Engineer: The starting design is an antibody Fv against an AlpA family transcriptional regulator from Frankiaceae.

Target, possibly one domain of the protein: MDELPLLVGSGDIARALGVTRQAVDHRLRSDPAAPAAAGVVNRTSAWNGTRIWWREDVDRWLNLEPDRWHRLLASTVRGG

Starting design: VH: QVQLVQSGAEVKKPGASVKVSCKASGYTFTKSVIHWVRQAPGQGLEWMGYISLSEGFTKYAQNFQDRVTMTRDTSISTAYMELSRLRSDDTAVYYCAREERRGGGVSVLLYWGQGTTVTVSS VL: DIVMSQSPSSLSASVGDRVTITCKSSQSLLLKFRGKNVLAWYQQKPGKSPKLLIYWADSLESGVPDRFSGSGSGTDFTLTISSLQPEDFATYYCQQDLKLWTFGQGTKLEIK

Backbone model:
């Protein structure tokens, strides 16, 4: 496995883009171009769990280069 | 049935702009992504970009980034592509097409408009 | 941008022939973790809009005749028509969905 994650949550995407997690969650829900979730983790009988996405799908959606994930944490990215 | 009906042919002079419309029917407009693809006479297909219709997110091909604007009017289920600073080599048929998802992750163009011929000549 | 190169640029063939069209990409289209290639094939007849034939490199779209098939992985892909019919006179394009979309330049198929 290289150093880039296989799977990401909305918080990971927010850090890569330099925007709030709420903005990412909104766009993932509202943008028909956004990828479908790959799955849900930490689901219990009491909790709906946390949605996760393939990083490759997010890269294709947002046209990100694979190494962008580390560089974007150091800069502000205007979100959509 | 999904249908995309485009505006009619346009003749423009170099330096002008053109705005092509694409009216959708047979589906929920705001739940879709509309792509624009052009084809110069005797040439291949060239992707220009897309607009995601819910909030108007766009993604443009690099070659068109500074000249193309894609918009929509959800009240009349219509997407638009505007190309500015026209040149003679912008003469082409311009298609709109609706994105479909297949196999849980690949995007394809299944439904196409009829095409709009734009001729740029002095 | 990912360059998509098709071969040949044009060909003529007879009804009943097996036809093979190739497409090369400048970088791999394989999604390693999914094990799938983000490549589609389109057919365009003169005066008409393009029609989807194949997605995921080898998956046939519903309603497309089964004489069409796709194969290949990584950078090298093939569209095959097993027994050419008169209605297959068209131009064929490959297209990648890994990055900003690009099409191959097209392969024009003429029926003798």

How does it sit?

Analyst: Every structure and binding outcome here is computed, not measured. Numbering is sequential along each chain, with HC for the binder's heavy chain and LC for its light chain.

The HC loops mainly cover the target from helical His26 to the loop running from Asp31 to Ala34. The LC loops lie against the target helix bearing Glu56, Asp57 and Arg60, and reach Asn63 and Glu65 beyond it.

Engineer: One variant combines HC V33K, LC V38Y and LC L100N. HC Val33 rests on target Pro32 and Ala33, LC Val38 grazes target Arg60, and LC Leu100 meets target Asn63. Any binding penalty?

Analyst: Yes, a predicted penalty. No reliable pose emerges. Lysine may suit that nonpolar patch poorly, but the three changes can't be separated.

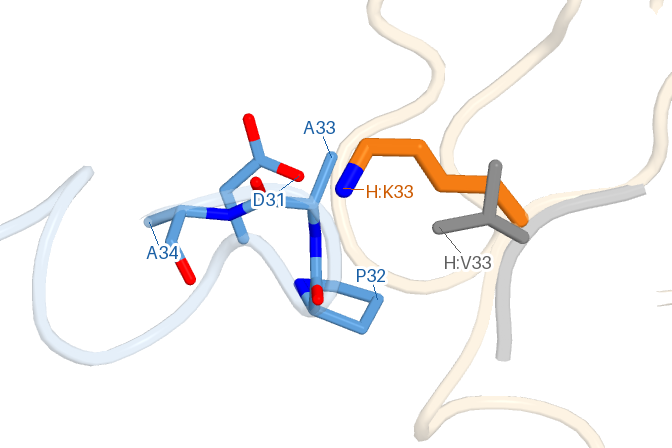
HC V33K overlaid on the earlier pose near target Asp31 to Ala34, with the old side chain gray, the new one orange and target residues blue. Here and below, any dashes link polar atoms that lie close in one sampled model; only those that persist from model to model count as bonds in the text.

Engineer: Take HC R101I, LC R34N and LC L98I. HC Arg101 hydrogen-bonds to the target backbone from Pro32 to Ala34. LC Arg34 lies against target Trp54 and pairs with Asp57, while LC Leu98 brushes target Arg60. Does this variant bind more tightly than the running best?

Analyst: No, less tightly in the prediction, so the start remains the running best. Its placement is uncertain. Losing the arginines' polar contacts is a plausible cause, though no change is isolated.

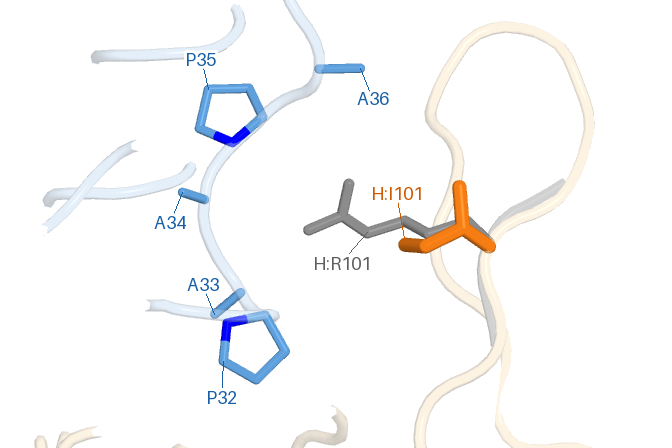
HC R101I overlaid on the earlier pose, beside target Pro32 to Ala36.

Engineer: Does LC L98K alone, replacing that CDR-L3 leucine at the edge of target Arg60, give better affinity?

Analyst: Yes, better predicted affinity, and it becomes the running best. The lysine also just skims target Arg60, and HC Gly105 loses its backbone hydrogen bond to that residue. The contacts don't explain the gain.

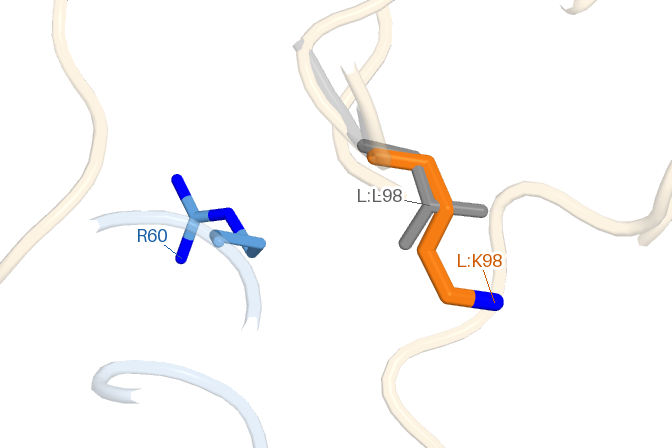
LC L98K beside target Arg60.

Engineer: LC R34S replaces the CDR-L1 arginine that touches target Trp54 and forms a salt bridge with Asp57, close to the like charge of Arg60. Does binding get worse or better?

Analyst: Worse, most likely. The modelled binder sits differently, and serine makes no lasting contact. The arginine's reach and charge pairing probably outweigh any repulsion, and it stays.

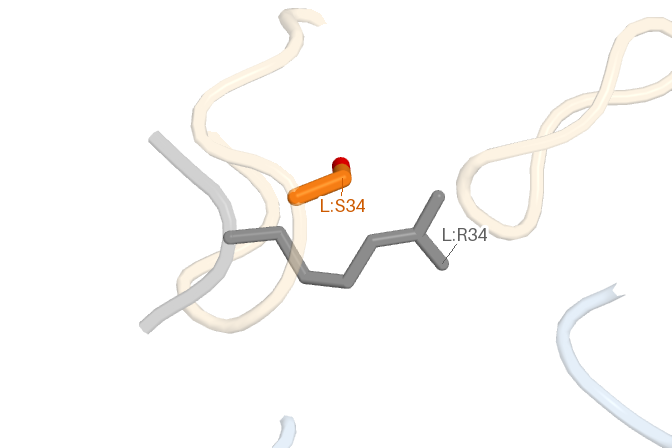
LC R34S, with the earlier binder overlaid on the new pose.

Engineer: HC Leu53, in CDR-H2, hardly reaches target Pro32. Any binding penalty from HC L53S?

Analyst: None; it's a predicted bonus, and the change is carried forward. Serine has equally little contact with target Pro32, but HC Gly105 regains its bond to target Arg60. A smaller side chain may let the loop settle more comfortably.

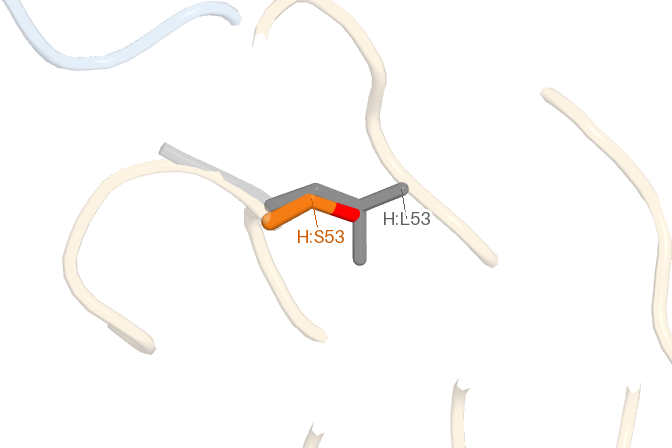
A close-up of HC L53S.

Engineer: HC S53E puts glutamate in place of that serine bordering target Pro32. Does it bind more tightly than the running best?

Analyst: No, far less tightly, by prediction. Glutamate finds no stable partner. HC Ser52 loses its hydrogen bond to target Asp31, and HC Glu55 leaves target His26 for Ser30. A longer, negative side chain near those two acids may disturb the loop.

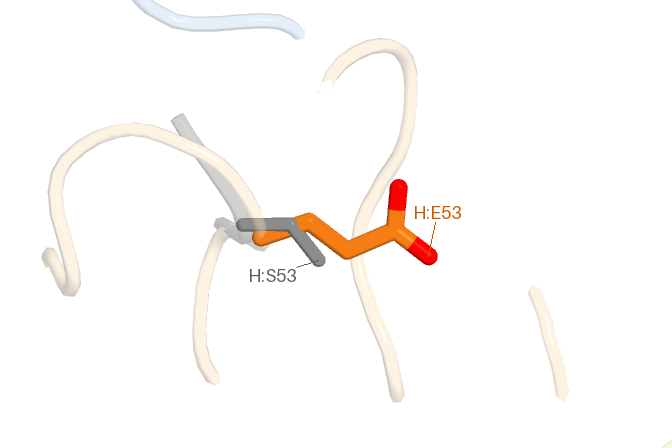
A close-up of HC S53E.

Engineer: HC Glu55 both leans on target His26 and hydrogen-bonds to it. Does HC E55T give better affinity?

Analyst: No, far poorer predicted affinity, with no dependable pose. Threonine is shorter and uncharged, so it probably can't engage the histidine as glutamate does.

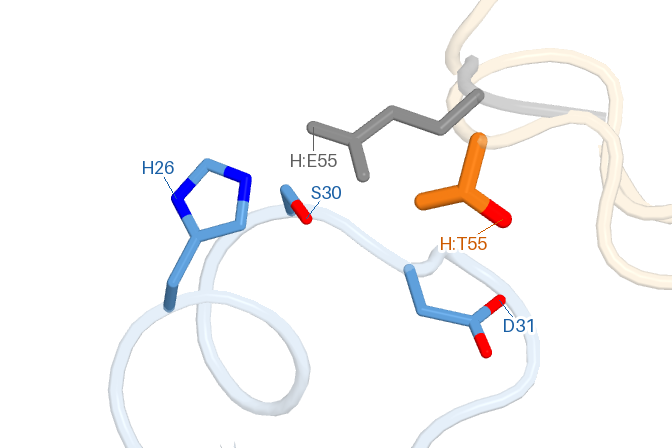
HC E55T overlaid on the earlier pose, with target His26, Ser30 and Asp31.

Engineer: Consider HC S52V, LC R34M and LC K99N. HC Ser52 bonds to target Asp31 and touches Pro32. LC Arg34 and LC Lys99 form salt bridges with target Asp57 and Glu65, respectively. Worse or better?

Analyst: Much worse, the prediction says. The binder adopts another pose, with HC Val52 on target His70, LC Met34 on target Val19 and LC Asn99 against target Glu65. Removing three polar links together may undo the original placement, but the blame can't be apportioned.

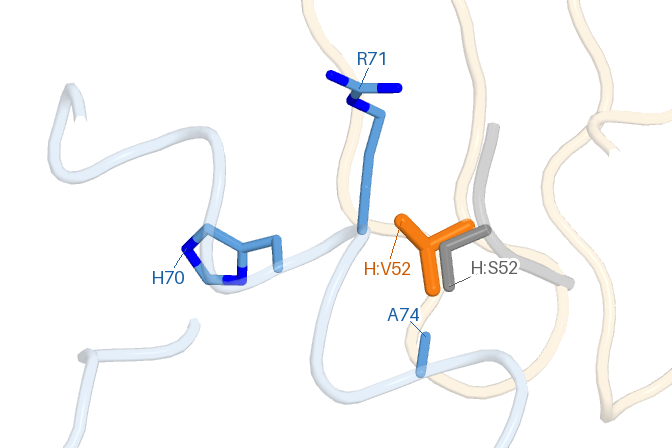
HC S52V near target His70, Arg71 and Ala74, with the earlier binder overlaid on the new pose.

Engineer: HC R101E reverses the charge of the CDR-H3 arginine bonded to the backbone of target Pro32, Ala33 and Ala34. Any binding penalty?

Analyst: Yes, a large predicted penalty. Glutamate holds no consistent contact, the pose shifts, and LC Phe33 stops packing against target Glu56. Arginine can donate hydrogen bonds to backbone carbonyls and glutamate cannot, which likely explains the loss.

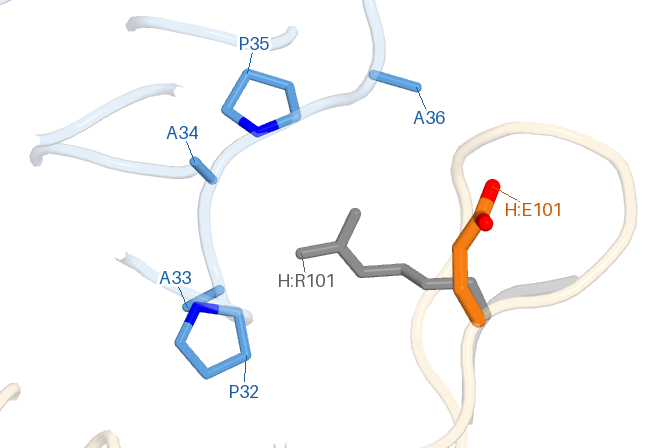
HC R101E beside target Pro32 to Ala36.

Engineer: Back at HC Ser53, with its faint contact to target Pro32, does HC S53P bind more tightly than the running best?

Analyst: No, about as tightly in the prediction, so serine stays. Proline likewise grazes target Pro32. Packing drops away between HC Ser52 and target Pro32, HC Glu55 and target His26, and LC Leu100 and target Asn63, at no evident cost. Compact, uncharged residues seem to suit this position better than leucine or glutamate.

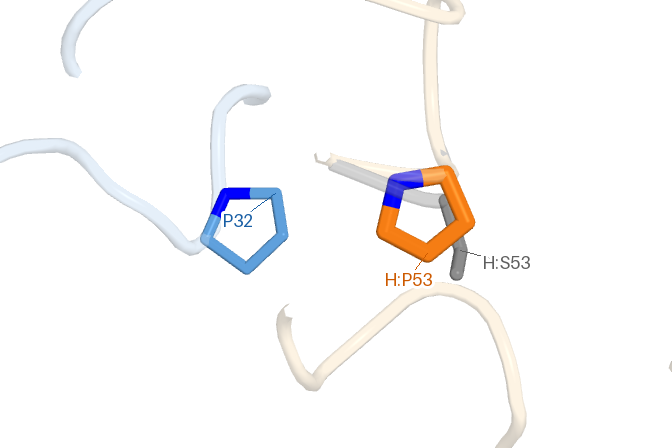
HC S53P beside target Pro32.

Engineer: HC S52Y replaces the serine that bonds to target Asp31 and rests against Pro32. Does it give better affinity?

Analyst: No, the computed affinity is far poorer, and no convincing pose appears. Tyrosine keeps a hydroxyl but carries it much farther out, on a ring that probably doesn't fit.

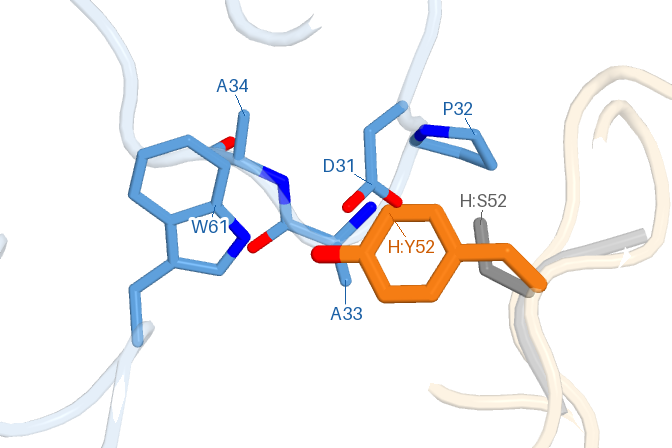
HC S52Y overlaid on the earlier pose, with target Asp31 to Ala34 and Trp61.

Engineer: Now HC F57W, K59W and G105W together. HC Phe57 lies on target Arg27 and Asp31, HC Lys59 bonds to the backbone of target Arg60 and Trp61, and the HC Gly105 backbone bonds to target Arg60. Does binding get worse or better?

Analyst: Far worse, as modelled, and the pose shifts. HC Trp57 keeps the old contacts and adds target His26, while HC Trp105 keeps the backbone bond. HC Trp59 trades the lysine's hydrogen bonds for contact with target Asn63. Either those lost bonds or the combined bulk could be responsible.

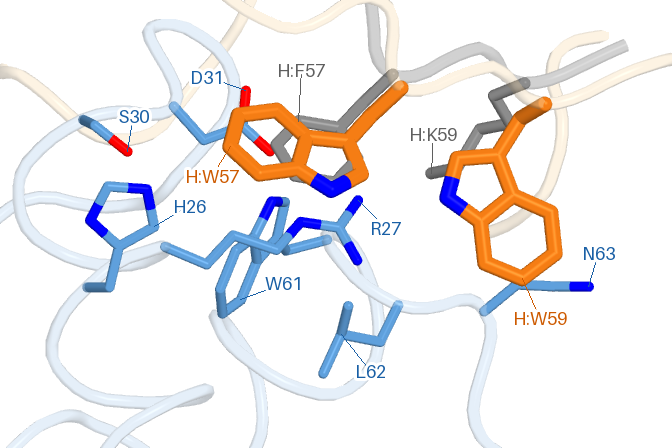
HC K59W and F57W, with target residues including His26, Arg27, Asp31, Trp61 and Asn63.

Engineer: HC V33I adds one carbon to the CDR-H1 valine sitting on target Pro32 and Ala33. Any binding penalty?

Analyst: Yes, a large one is predicted. Isoleucine touches the same two residues, while LC Phe33 loses its packing on target Glu56. The local contacts don't explain so large a drop; perhaps extra bulk in a snug spot nudges the whole binder.

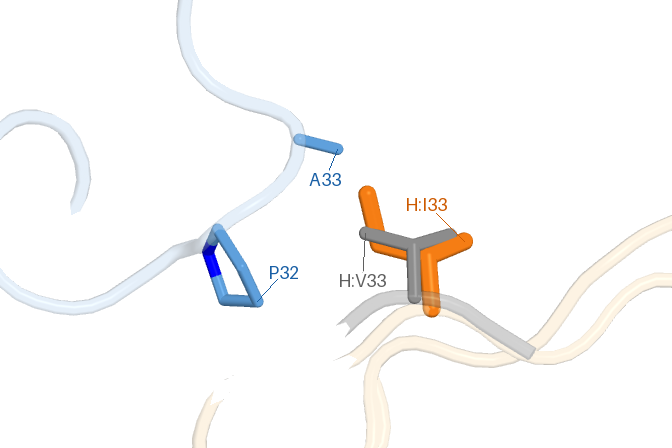
HC V33I against target Pro32 and Ala33.

Engineer: Take HC K31R, HC S54N and LC F33Y. HC Lys31 brushes target Pro32, and HC Ser54 bonds to the backbone of target Ser30. LC Phe33 contacts target Leu6, Trp54 and Glu56, with a backbone bond to that glutamate. Does this variant bind more tightly than the running best?

Analyst: Yes, more tightly by prediction, and all three changes are kept. HC Arg31 and HC Asn54 repeat their predecessors' contacts, though HC Ser52 no longer packs against target Pro32. LC Tyr33 lies on target Trp54, Glu56 and Asp57, and hydrogen-bonds to Asp57. Its added hydroxyl may suit this acidic patch, but no variant isolates it.

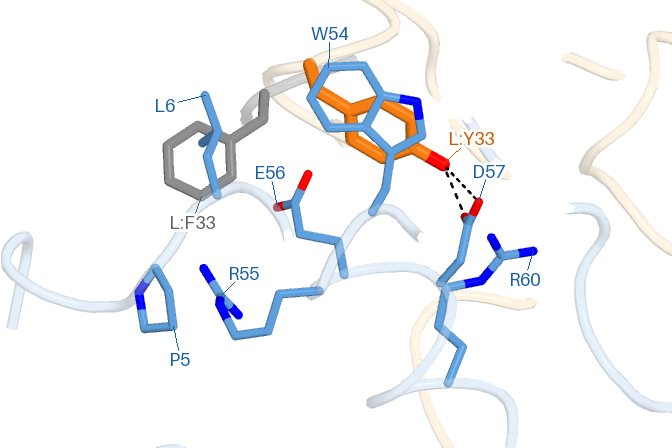
LC F33Y among target residues including Leu6, Trp54, Glu56, Asp57 and Arg60.

Engineer: LC Lys32, in CDR-L1, bonds through its backbone to target Glu56. Does LC K32E give better affinity than the running best has?

Analyst: No, about equal predicted affinity, so lysine stays. Glutamate keeps the backbone bond and touches target Glu56, while HC Ser52 regains contact with target Pro32. The added packing may offset the repulsion between the two glutamates.

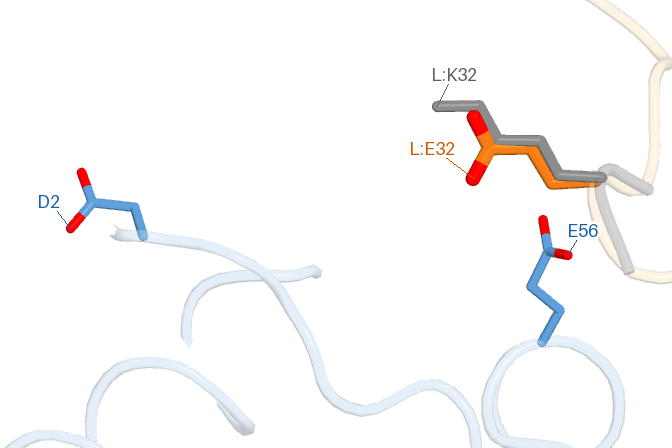
LC K32E near target Asp2 and Glu56.

Engineer: Which design is best overall?

Analyst: The one carrying HC K31R, L53S and S54N with LC F33Y and L98K. Its predicted binding is far better than the start's, with moderate confidence in the modelled interface.

Its sequence: VH: QVQLVQSGAEVKKPGASVKVSCKASGYTFTRSVIHWVRQAPGQGLEWMGYISSNEGFTKYAQNFQDRVTMTRDTSISTAYMELSRLRSDDTAVYYCAREERRGGGVSVLLYWGQGTTVTVSS VL: DIVMSQSPSSLSASVGDRVTITCKSSQSLLLKYRGKNVLAWYQQKPGKSPKLLIYWADSLESGVPDRFSGSGSGTDFTLTISSLQPEDFATYYCQQDKKLWTFGQGTKLEIK

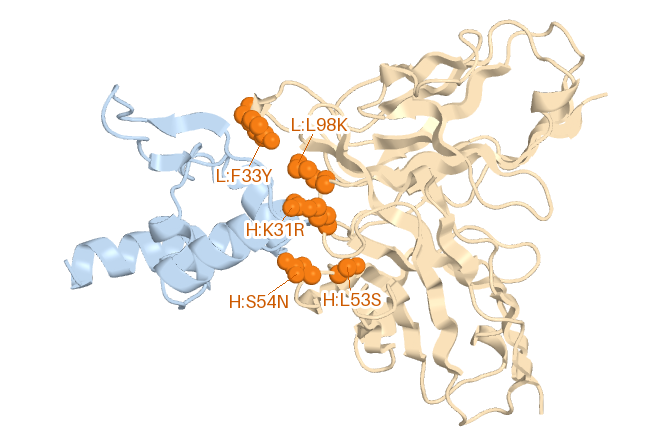
The whole final complex, with the target pale blue, the binder pale orange and side chains that differ from the start as orange spheres.

Engineer: What does this target want from a binder?

Analyst: Along target His26 to Ala34, the predictions favor a close fit with well-placed hydrogen bonds. That means HC Arg101 donating to the loop backbone, a small HC Ser52 for target Asp31, and HC Glu55 reaching target His26. HC Val33 supplies compact nonpolar packing, alongside the rings of HC Tyr50 and HC Phe57. HC position 53 does best small and uncharged.

Along target Trp54 to Glu65, the favored design offers a hydroxyl-bearing ring at LC Tyr33, and salt bridges from LC Asp97 to target Arg60 and LC Lys99 to target Glu65. HC Lys59 bonds to the target backbone there, though none of these four is tested alone. Lysine is preferred to leucine at LC position 98. Arginine is preferred to serine at LC position 34, although it is not among the best design's main contacts.

The predictions argue against extra bulk at HC positions 33 and 52, glutamate at HC positions 53 and 101, shortening HC Glu55, and replacing several polar contacts or adding several tryptophans at once.